# Antibody mutations at a helical site on a Psychrobacillus sporulation protein

A surface that mixes acidic, basic and nonpolar side chains poses a chemical problem: a binder must cover the nonpolar groups without leaving buried charges unpaired. Here an antibody Fv faces such a site, mostly helical, on a sporulation protein from Psychrobacillus. All structures and outcomes are computed predictions, plausible but untested by experiment.

Target sequence: MRKIVYILLLSLLLTACSSPKDQVYSDRDTSKLEQVLKVQDKIAGYQSVIDNNDVVVAIDIPRFKRFQKVKIEDEVKKAIEKEFPDKEVIVTGDIKIKWEIEKIVEKKKKNDELKKSINDIKSLSKEET

Starting Fv: VH: QVQLQESGPGLVKPSETLSLTCTVSGFSKKIAYWHWVRQAPGKGLEWLGVIWVGQPYSYNTPFTSRLTISVDTSKNQFSLKLSSVTAADTAVYYCARDTLRDEEHWGQGTLVTVSS VL: EIVLTQSPDFQSVTPKEKVTITCRASQSVDYYLHWYQQKPDQSPKLLIKHVDELESGIPSRFSGSGSGTDFTLTINSLEAEDAATYYCQQFYSRLFTFGQGTKLEIK

Structure prediction before any mutation:
Amino acid sequence: MRKIVYILLLSLLLTACSSPKDQVYSDRDTSKLEQVLKVQDKIAGYQSVIDNNDVVVAIDIPRFKRFQKVKIEDEVKKAIEKEFPDKEVIVTGDIKIKWEIEKIVEKKKKNDELKKSINDIKSLSKEET
Amino acid sequence: QVQLQESGPGLVKPSETLSLTCTVSGFSKKIAYWHWVRQAPGKGLEWLGVIWVGQPYSYNTPFTSRLTISVDTSKNQFSLKLSSVTAADTAVYYCARDTLRDEEHWGQGTLVTVSS
Amino acid sequence: EIVLTQSPDFQSVTPKEKVTITCRASQSVDYYLHWYQQKPDQSPKLLIKHVDELESGIPSRFSGSGSGTDFTLTINSLEAEDAATYYCQQFYSRLFTFGQGTKLEIK
């Protein structure tokens, strides 16, 4: 039983090697956020940025779980809020926000440029309510 | 209620720069993806590029050297410039707005003819 | 670049018949595929989101299916106003692409 589970999990990880790289971008220690995200078993991957005030996470939701998108987003958000109570947390399964995060990391945005990009993402995410 | 309208010259000479403006009315506080798409007479849709909040996000590969997309948030306008045009650039040009909830609004399109 | 190939390019169809249009992607686009309808001299109109989600106001005779690389748009019991050109479009990549289009005409 346990060895079969490891083989299945290893197969899933090997399949994930063909997927976008999971990452947390920050100018500080990211290990706390990485630990929270690693244990989320309902997502296939993540891309995130964190600064002084905000945590923004784009999660990869498996195709067969897409009808649970809002629930999964809320579960991940609450897990992060528990560990970062003083930050505003945005979690989204939207591929467009994932691209915005990848662009922040590729451009190595810092300081005011990073803050502007995060605020733009927050505005985009909130407009839909 | 968001409405988009393309404007600009309908005729452009070869080797010159095609310049179009998309005017947005009924604009919410939302930040969105703003696309330019074109359609040559009798042909299919061709995506040109997208801009987000005054920053070019990506251009279709054949256009990276000729295309500039920009936004003026104070005027609720975004613009397309396509340099060094030829007859192959004759098309109807559409602007479009896209959101995280896949709410799409398209302009009516404007025909630009490249001719001597 | 992700190439979308539609089939057929053109189809002449009798009203009330079932119409099937396919879209094949050169690589997986997962479920990040839209279908558009474009009538003559009109802007494209979003018809189906994310493979199978009908846009608000679209008649239930339209449906979509598929995943990964193979997608299908179906019109059950074609109506005269459905004469149009149909495009699939992927947004899995930041370099968005459209299929070449499928023109439907009414006999």

Numbering is sequential along each chain. Antibody residues are introduced as heavy-chain or light-chain, and their contact partners belong to the target. Each variant is made from, and compared with, the baseline, the best design so far.

## Variant 1

Heavy-chain Ile31 to Met (CDR-H1) changes a residue resting on target Ser123 and Leu124, and light-chain Ser93 to Thr (CDR-L3) one grazing Trp99. The pair is predicted to be neutral and is not kept. Met31 contacts Leu124 and Glu127, bonding to the latter through its backbone. Heavy-chain Arg97 loses its Glu127 salt bridge, possibly cancelling the gain.

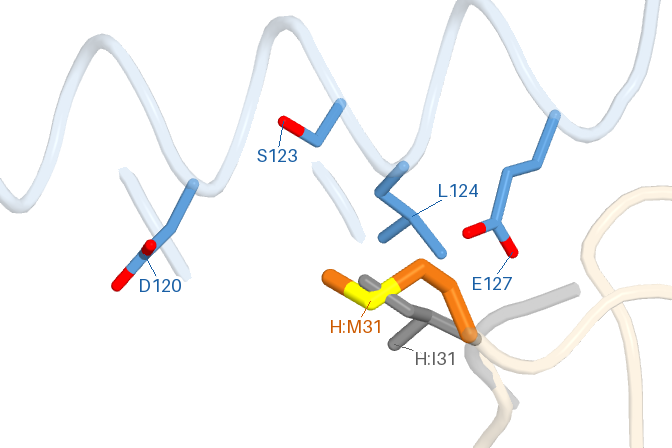
Heavy-chain Ile31 (gray, superimposed) to Met (orange), with target Asp120, Ser123, Leu124 and Glu127 (blue). The close-ups each come from a single predicted structure, whose polar contacts are dashed; the text goes by what most predictions agree on, which may be fewer bonds.

## Variant 2

Heavy-chain Trp52 to Phe (CDR-H2) shrinks a ring lying against target Glu100, Asp120 and Leu124. Predicted affinity is higher, and this becomes the baseline. Phe52 keeps the same partners, so the smaller ring may simply fit better among them.

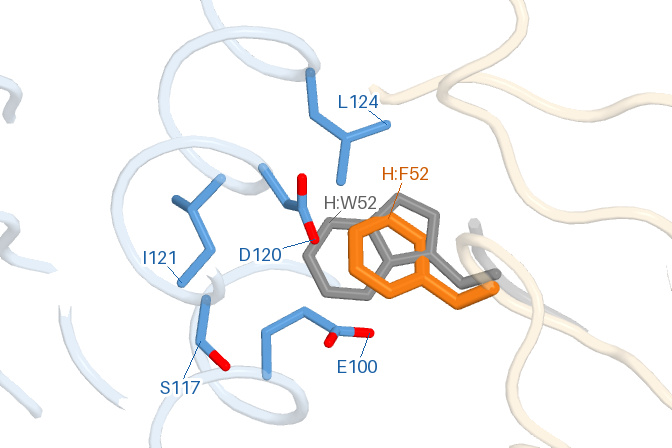
Heavy-chain Trp52 to Phe, with target Glu100, Asp120 and Leu124.

## Variant 3

Heavy-chain Pro56 to Ser (CDR-H2) accompanies light-chain Tyr92 to Leu (CDR-L3). The proline skims target Lys103, and the tyrosine Ile95 and Trp99. The pair is predicted to be beneficial and is retained. Ser56 hydrogen-bonds to Glu100, the Leu92 backbone bonds to Trp99, and light-chain Arg94 switches its salt bridge from Glu106 to Glu100. Either mutation could be responsible.

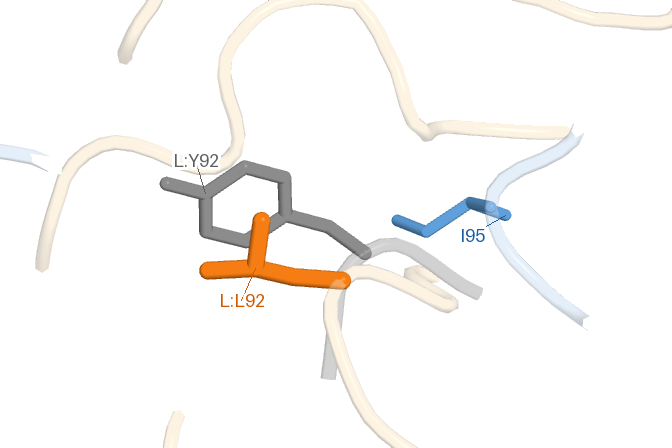
Light-chain Tyr92 to Leu, with target Ile95.

## Variant 4

Heavy-chain Ile31 to Leu and Phe52 to Tyr alter residues touching target Leu124, while light-chain Leu92 to Tyr reverts one bonded to Trp99. Predicted affinity is lower, so the baseline stands. Leu31 keeps its partners, but Tyr52 leaves Asp120 and Leu124, and Tyr92 lacks the backbone bond. Either loss may contribute.

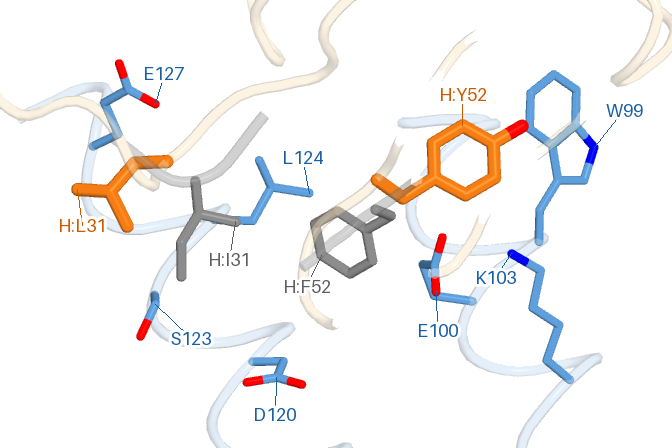
Heavy-chain Phe52 to Tyr and Ile31 to Leu, with target Glu100, Asp120, Ser123 and Leu124.

## Variant 5

Heavy-chain Phe52 to Thr removes the ring against target Glu100, Asp120 and Leu124. With it come heavy-chain Tyr57 to Phe (CDR-H2), near Lys103, and light-chain Tyr32 to His (CDR-L1), on Ile95. The set is predicted to be deleterious and is discarded. His32 still meets Ile95, Phe57 has no stable partner, and Thr52 scarcely reaches Leu124, suggesting that threonine is too small here.

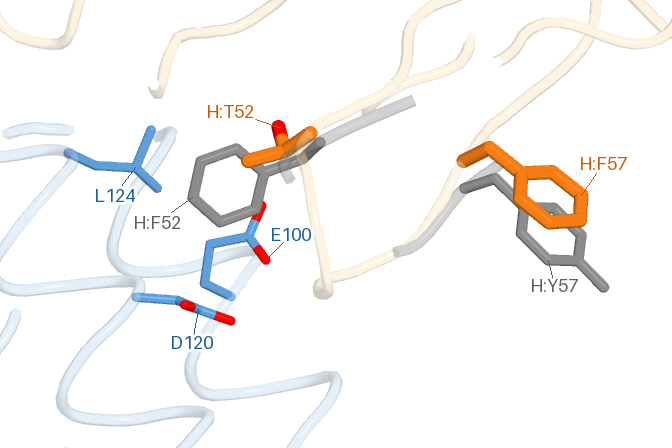
Heavy-chain Phe52 to Thr and Tyr57 to Phe, with target Glu100, Asp120 and Leu124.

## Variant 6

The mutations are light-chain Tyr31 to Phe (CDR-L1), Val51 to Tyr (CDR-L2) and Leu92 to Pro. The original residues respectively bond to the target Ile61 backbone, brush Arg63 and bond to Trp99. Predicted affinity is essentially unchanged, and the baseline stays. Both bonds disappear, but Tyr51 lies against Arg63 and hydrogen-bonds to it, perhaps compensating.

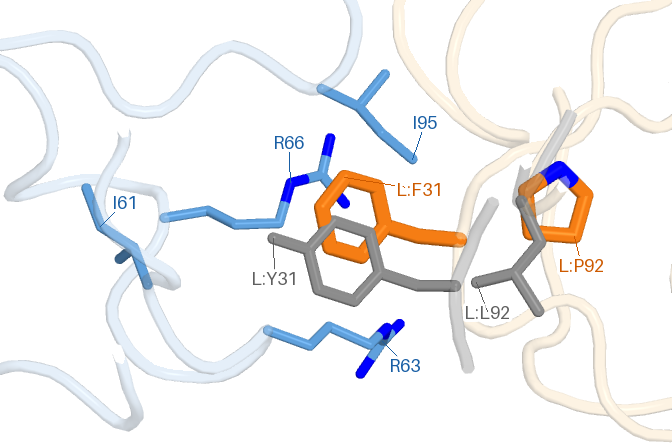
Light-chain Tyr31 to Phe and Leu92 to Pro, with target Ile61, Arg63, Arg66 and Ile95.

## Variant 7

Heavy-chain Val53 to Pro (CDR-H2) replaces a side chain resting on target Asp120. The mutation is predicted to be deleterious and is dropped. Pro53 hardly reaches Asp120, and light-chain Phe91 and Leu92 lose contacts with Trp99. Proline's constrained backbone may shift how the whole Fv sits.

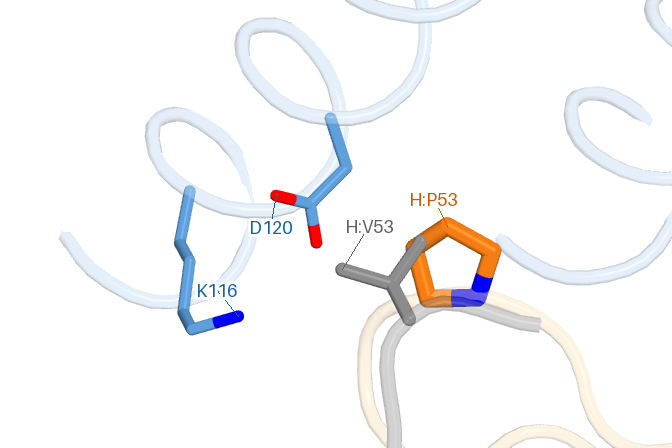
Heavy-chain Val53 to Pro, with target Lys116 and Asp120.

## Variant 8

Heavy-chain Gly54 to Thr (CDR-H2) is paired with light-chain Arg94 to Pro (CDR-L3). The glycine has no stable contact, whereas the arginine touches target Trp99, pairs with Glu100 and sits near the like-charged Lys103. Predicted affinity is higher, and both carry forward. Thr54 bonds to Glu100 through backbone and side chain and reaches Ser117 and Ile121, while Pro94 stays on Trp99. New hydrogen bonds and relief of repulsion may both help.

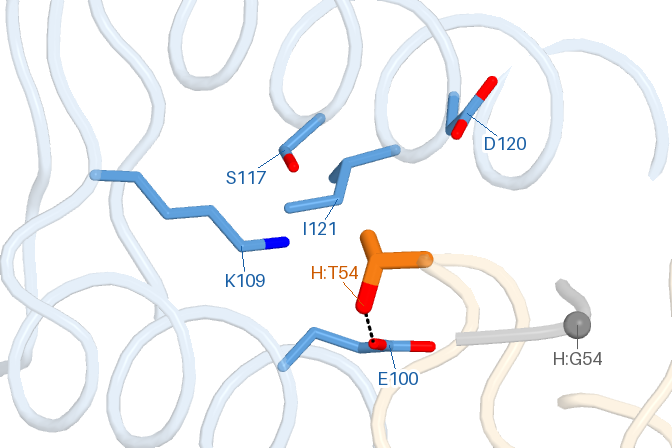
Heavy-chain Gly54 (superimposed) to Thr, with target Glu100, Ser117 and Ile121.

## Variant 9

Heavy-chain Leu100 to Tyr and Arg101 to Tyr alter CDR-H3. The leucine touches target Asp94, Lys96, Ile97, Leu124 and Glu128, and the arginine bonds to the Glu128 backbone. With lower predicted affinity, the variant is set aside. Tyr100 bonds to Thr92 but leaves Lys96 and Glu128, Tyr101 only grazes Ser125, and heavy-chain Thr99 loses its Lys96 bond. The rings probably displace the loop.

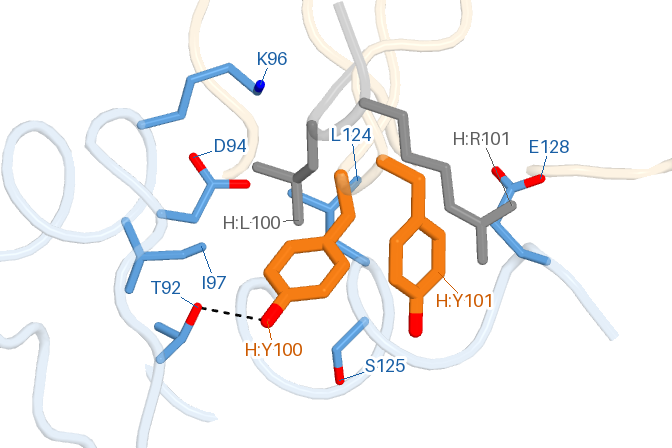
Heavy-chain Leu100 to Tyr and Arg101 to Tyr, with target Thr92, Lys96, Ser125 and Glu128.

## Variant 10

Heavy-chain Ile31 to Lys changes a residue against target Ser123, Leu124 and Glu127. It joins light-chain Tyr31 to Asp, at Ile61 and Arg63, and light-chain Ser93 to Thr, near Trp99. The combination is predicted to be beneficial and becomes the baseline. Asp31 forms salt bridges with Arg63 and Arg66, the Lys31 backbone bonds to Glu127, and Thr93 remains peripheral. Better charge matching is plausible, although no mutation is isolated.

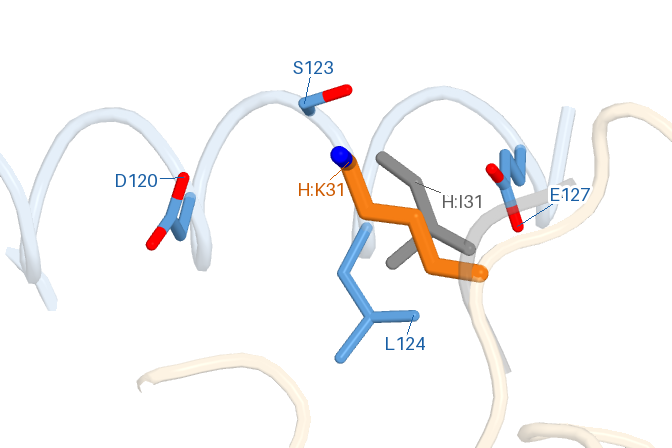
Heavy-chain Ile31 to Lys, with target Ser123, Leu124 and Glu127.

## Variant 11

Heavy-chain Arg101 to Lys replaces a residue salt-bridged and hydrogen-bonded to target Glu128, and light-chain Phe96 to Leu (CDR-L3) one against Trp99. Predicted affinity is higher, and both are kept. Lys101 touches Glu128 without either bond, Leu96 stays on Trp99, and the backbone of heavy-chain Lys30 gains a bond to Glu127. These contacts do not clearly explain the improvement.

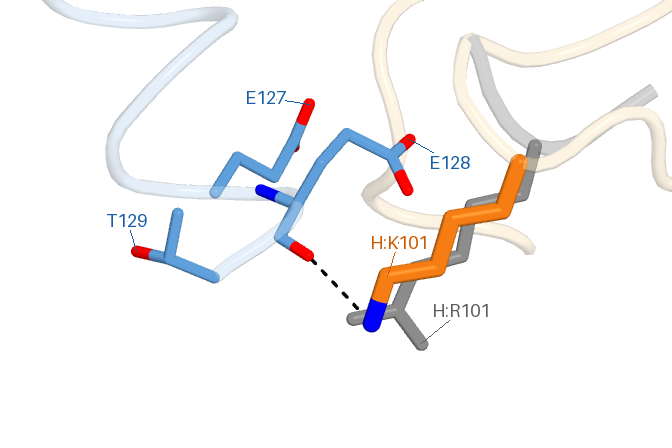
Heavy-chain Arg101 to Lys, with target Glu127, Glu128 and Thr129.

## Variant 12

Heavy-chain Lys29 to Leu (CDR-H1) and Tyr57 to Thr change residues that only skim target Glu127 and Lys103, respectively. The pair is predicted to be deleterious and is not retained. Leu29 has no stable contact, Thr57 remains marginal, and heavy-chain Lys30 and Lys31 lose their bonds to Glu127. The cost may be indirect, through the shape of CDR-H1.

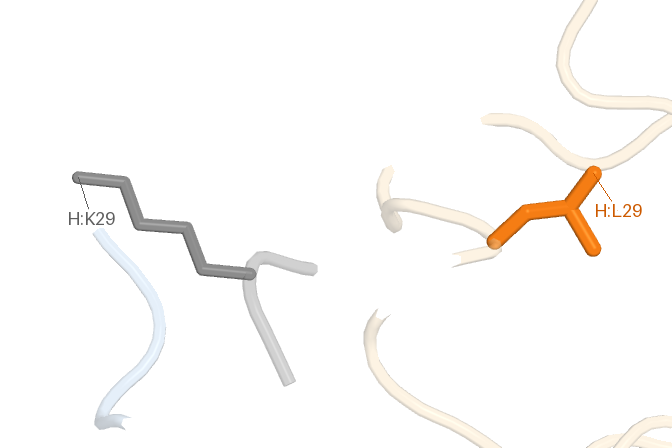
Heavy-chain Lys29 (superimposed) to Leu, with no target residue near enough to draw.

## Variant 13

Heavy-chain Lys31 to Asn alters a contact with target Leu124 and Glu127. Light-chain Asp31 to Trp replaces a salt-bridge partner of Arg66, and light-chain Glu53 to Gln (CDR-L2) a loose neighbor of that arginine. The predicted effect is neutral, leaving the baseline in place. Asn31 hydrogen-bonds to Ser123 and Glu127, and Trp31 lies against Arg63 and Arg66, which may offset the lost salt bridge.

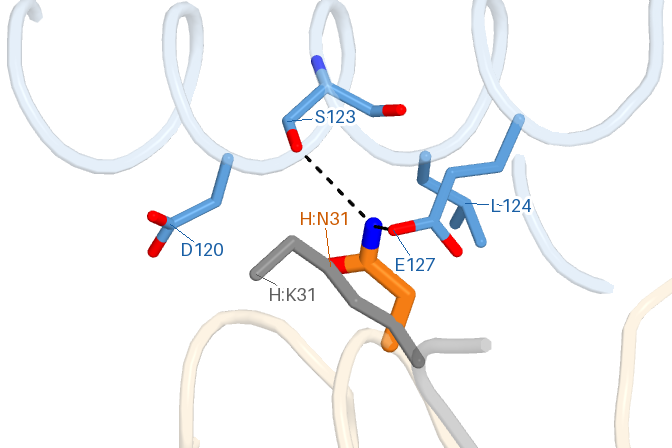
Heavy-chain Lys31 to Asn, with target Ser123, Leu124 and Glu127.

## Variant 14

Light-chain Tyr32 to Ile and Pro94 to Ile change the residues covering target Ile95 and Trp99, respectively. Predicted affinity is lower, and neither is kept. Ile94 still meets Trp99, but Ile32 hardly reaches Ile95, suggesting that a ring spans this gap better.

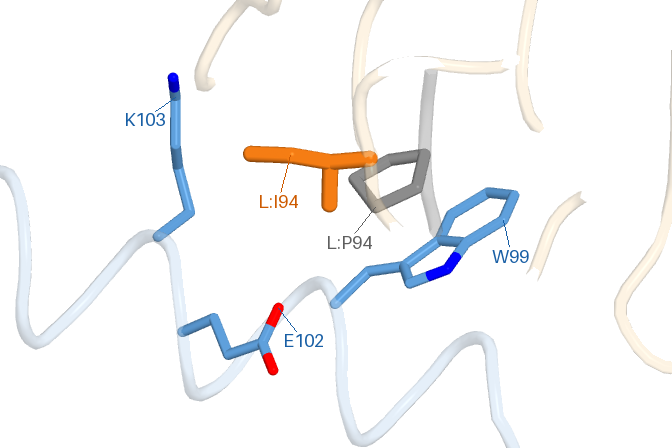
Light-chain Pro94 to Ile, with target Trp99, Glu102 and Lys103.

## Variant 15

Heavy-chain Ser56 to Arg, beside target Lys103, comes with heavy-chain Leu100 to Asn, at the broad contact around Ile97 and Leu124, and light-chain Asp31 to Gln, at the Arg66 salt bridge. The set is predicted to be strongly deleterious and is discarded. Asn100 retains only Leu124, Arg56 approaches the like-charged Lys109, and Gln31 lacks the bridge. Lost nonpolar packing and poorer charge matching probably combine.

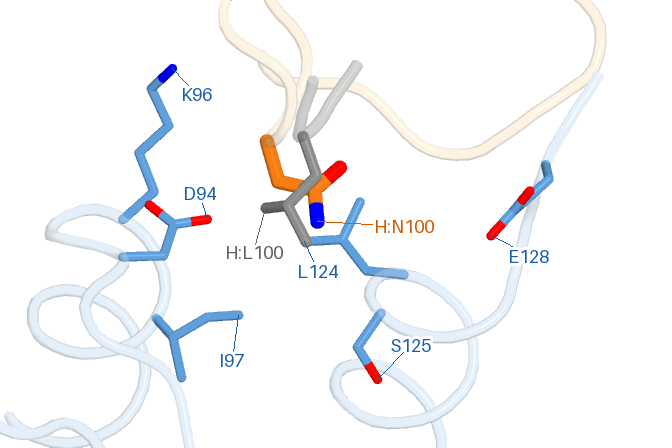
Heavy-chain Leu100 to Asn, with target Asp94, Lys96, Ile97, Leu124 and Glu128.

## Variant 16

Heavy-chain Tyr33 to Leu (CDR-H1) replaces a ring that touches target Lys96 and Leu124 and bonds to Glu100. Heavy-chain Phe52 to Arg, against Trp99, Glu100 and Lys103, and light-chain Tyr32 to Val, on Ile95, complete the variant. Predicted affinity is far lower, and the baseline holds. Leu33 lacks the Glu100 bond, Val32 loses Ile95, and Arg52 pairs with Glu100 but lies close to positive Lys103. The salt bridge apparently cannot make up for the missing rings.

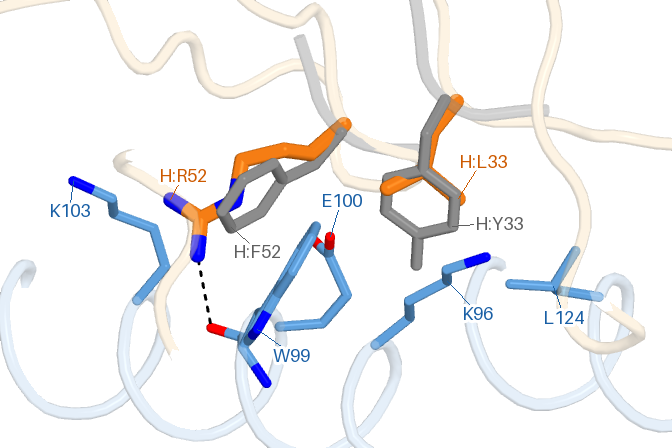
Heavy-chain Phe52 to Arg and Tyr33 to Leu, with target Lys96, Trp99, Glu100 and Lys103.

## Variant 17

The mutations are heavy-chain Val53 to Thr, Ser56 to His and Thr99 to Val (CDR-H3). Val53 bonds to target Glu100 through its backbone and touches Asp120 and Leu124, Ser56 meets Lys103, and the Thr99 backbone bonds to Lys96. The variant is predicted to be deleterious and is dropped. His56 bonds to Lys109 and Val99 gains Leu124, but Thr53 loses Glu100 and Asp120, and CDR-H1 its Glu127 bonds. These losses seem to outweigh the gains.

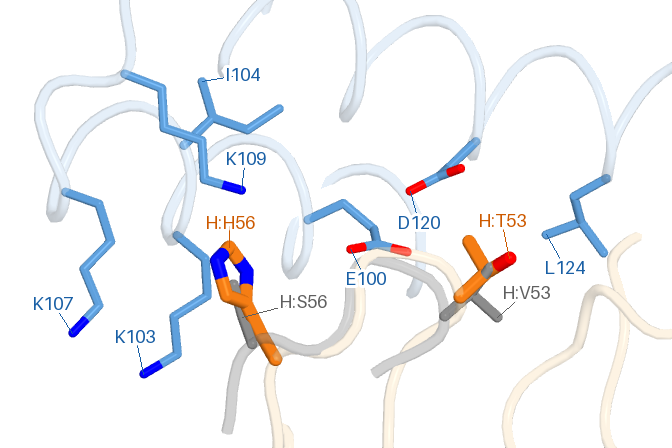
Heavy-chain Ser56 to His and Val53 to Thr, with target Glu100, Lys103, Lys109 and Asp120.

## What the predictions favor

The best design is variant 11, which includes the mutations of variants 2, 3, 8 and 10. Its predicted affinity is far higher than that of the starting Fv, and its interface is modelled with confidence.

Final Fv: VH: QVQLQESGPGLVKPSETLSLTCTVSGFSKKKAYWHWVRQAPGKGLEWLGVIFVTQSYSYNTPFTSRLTISVDTSKNQFSLKLSSVTAADTAVYYCARDTLKDEEHWGQGTLVTVSS VL: EIVLTQSPDFQSVTPKEKVTITCRASQSVDDYLHWYQQKPDQSPKLLIKHVDELESGIPSRFSGSGSGTDFTLTINSLEAEDAATYYCQQFLTPLLTFGQGTKLEIK

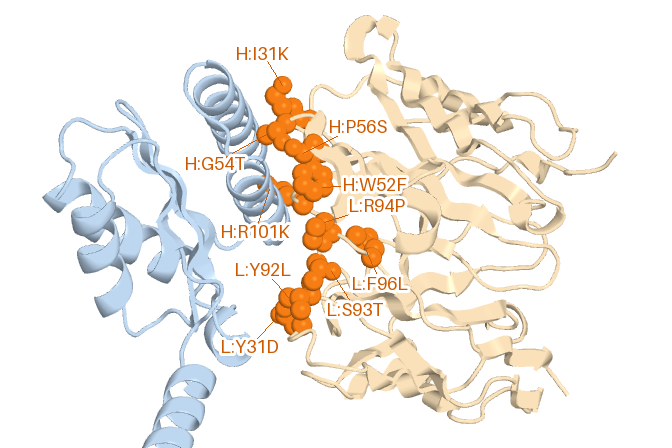
The final complex, with the target pale blue, the binder pale orange and side chains that differ from the start as orange spheres.

The predictions favor compact nonpolar packing along the target helices: heavy-chain Leu100 against Ile97 and Leu124, heavy-chain Phe52 and Val53 around Glu100, and a ring at light-chain 32 over Ile95. Light-chain Pro94 and Leu96 cover Trp99. Only heavy-chain positions 52 and 53 are tested alone, so other preferences are inferred from combinations.

Target charges are best met with polar partners. Heavy-chain Tyr33 and Thr54 offer hydroxyls to Glu100, heavy-chain Asp98 and Asp102 pair with Lys96, and the CDR-H1 backbone holds Glu127. Light-chain Asp31 and Asp52 face Arg63 and Arg66, although a ring also appears tolerable at light-chain 31.

The predictions disfavor proline at heavy-chain 53 and combinations that put polar side chains at heavy-chain 52, 53 or 100, remove the rings at heavy-chain 33 or light-chain 32, or bring positive charge near target Lys103 and Lys109.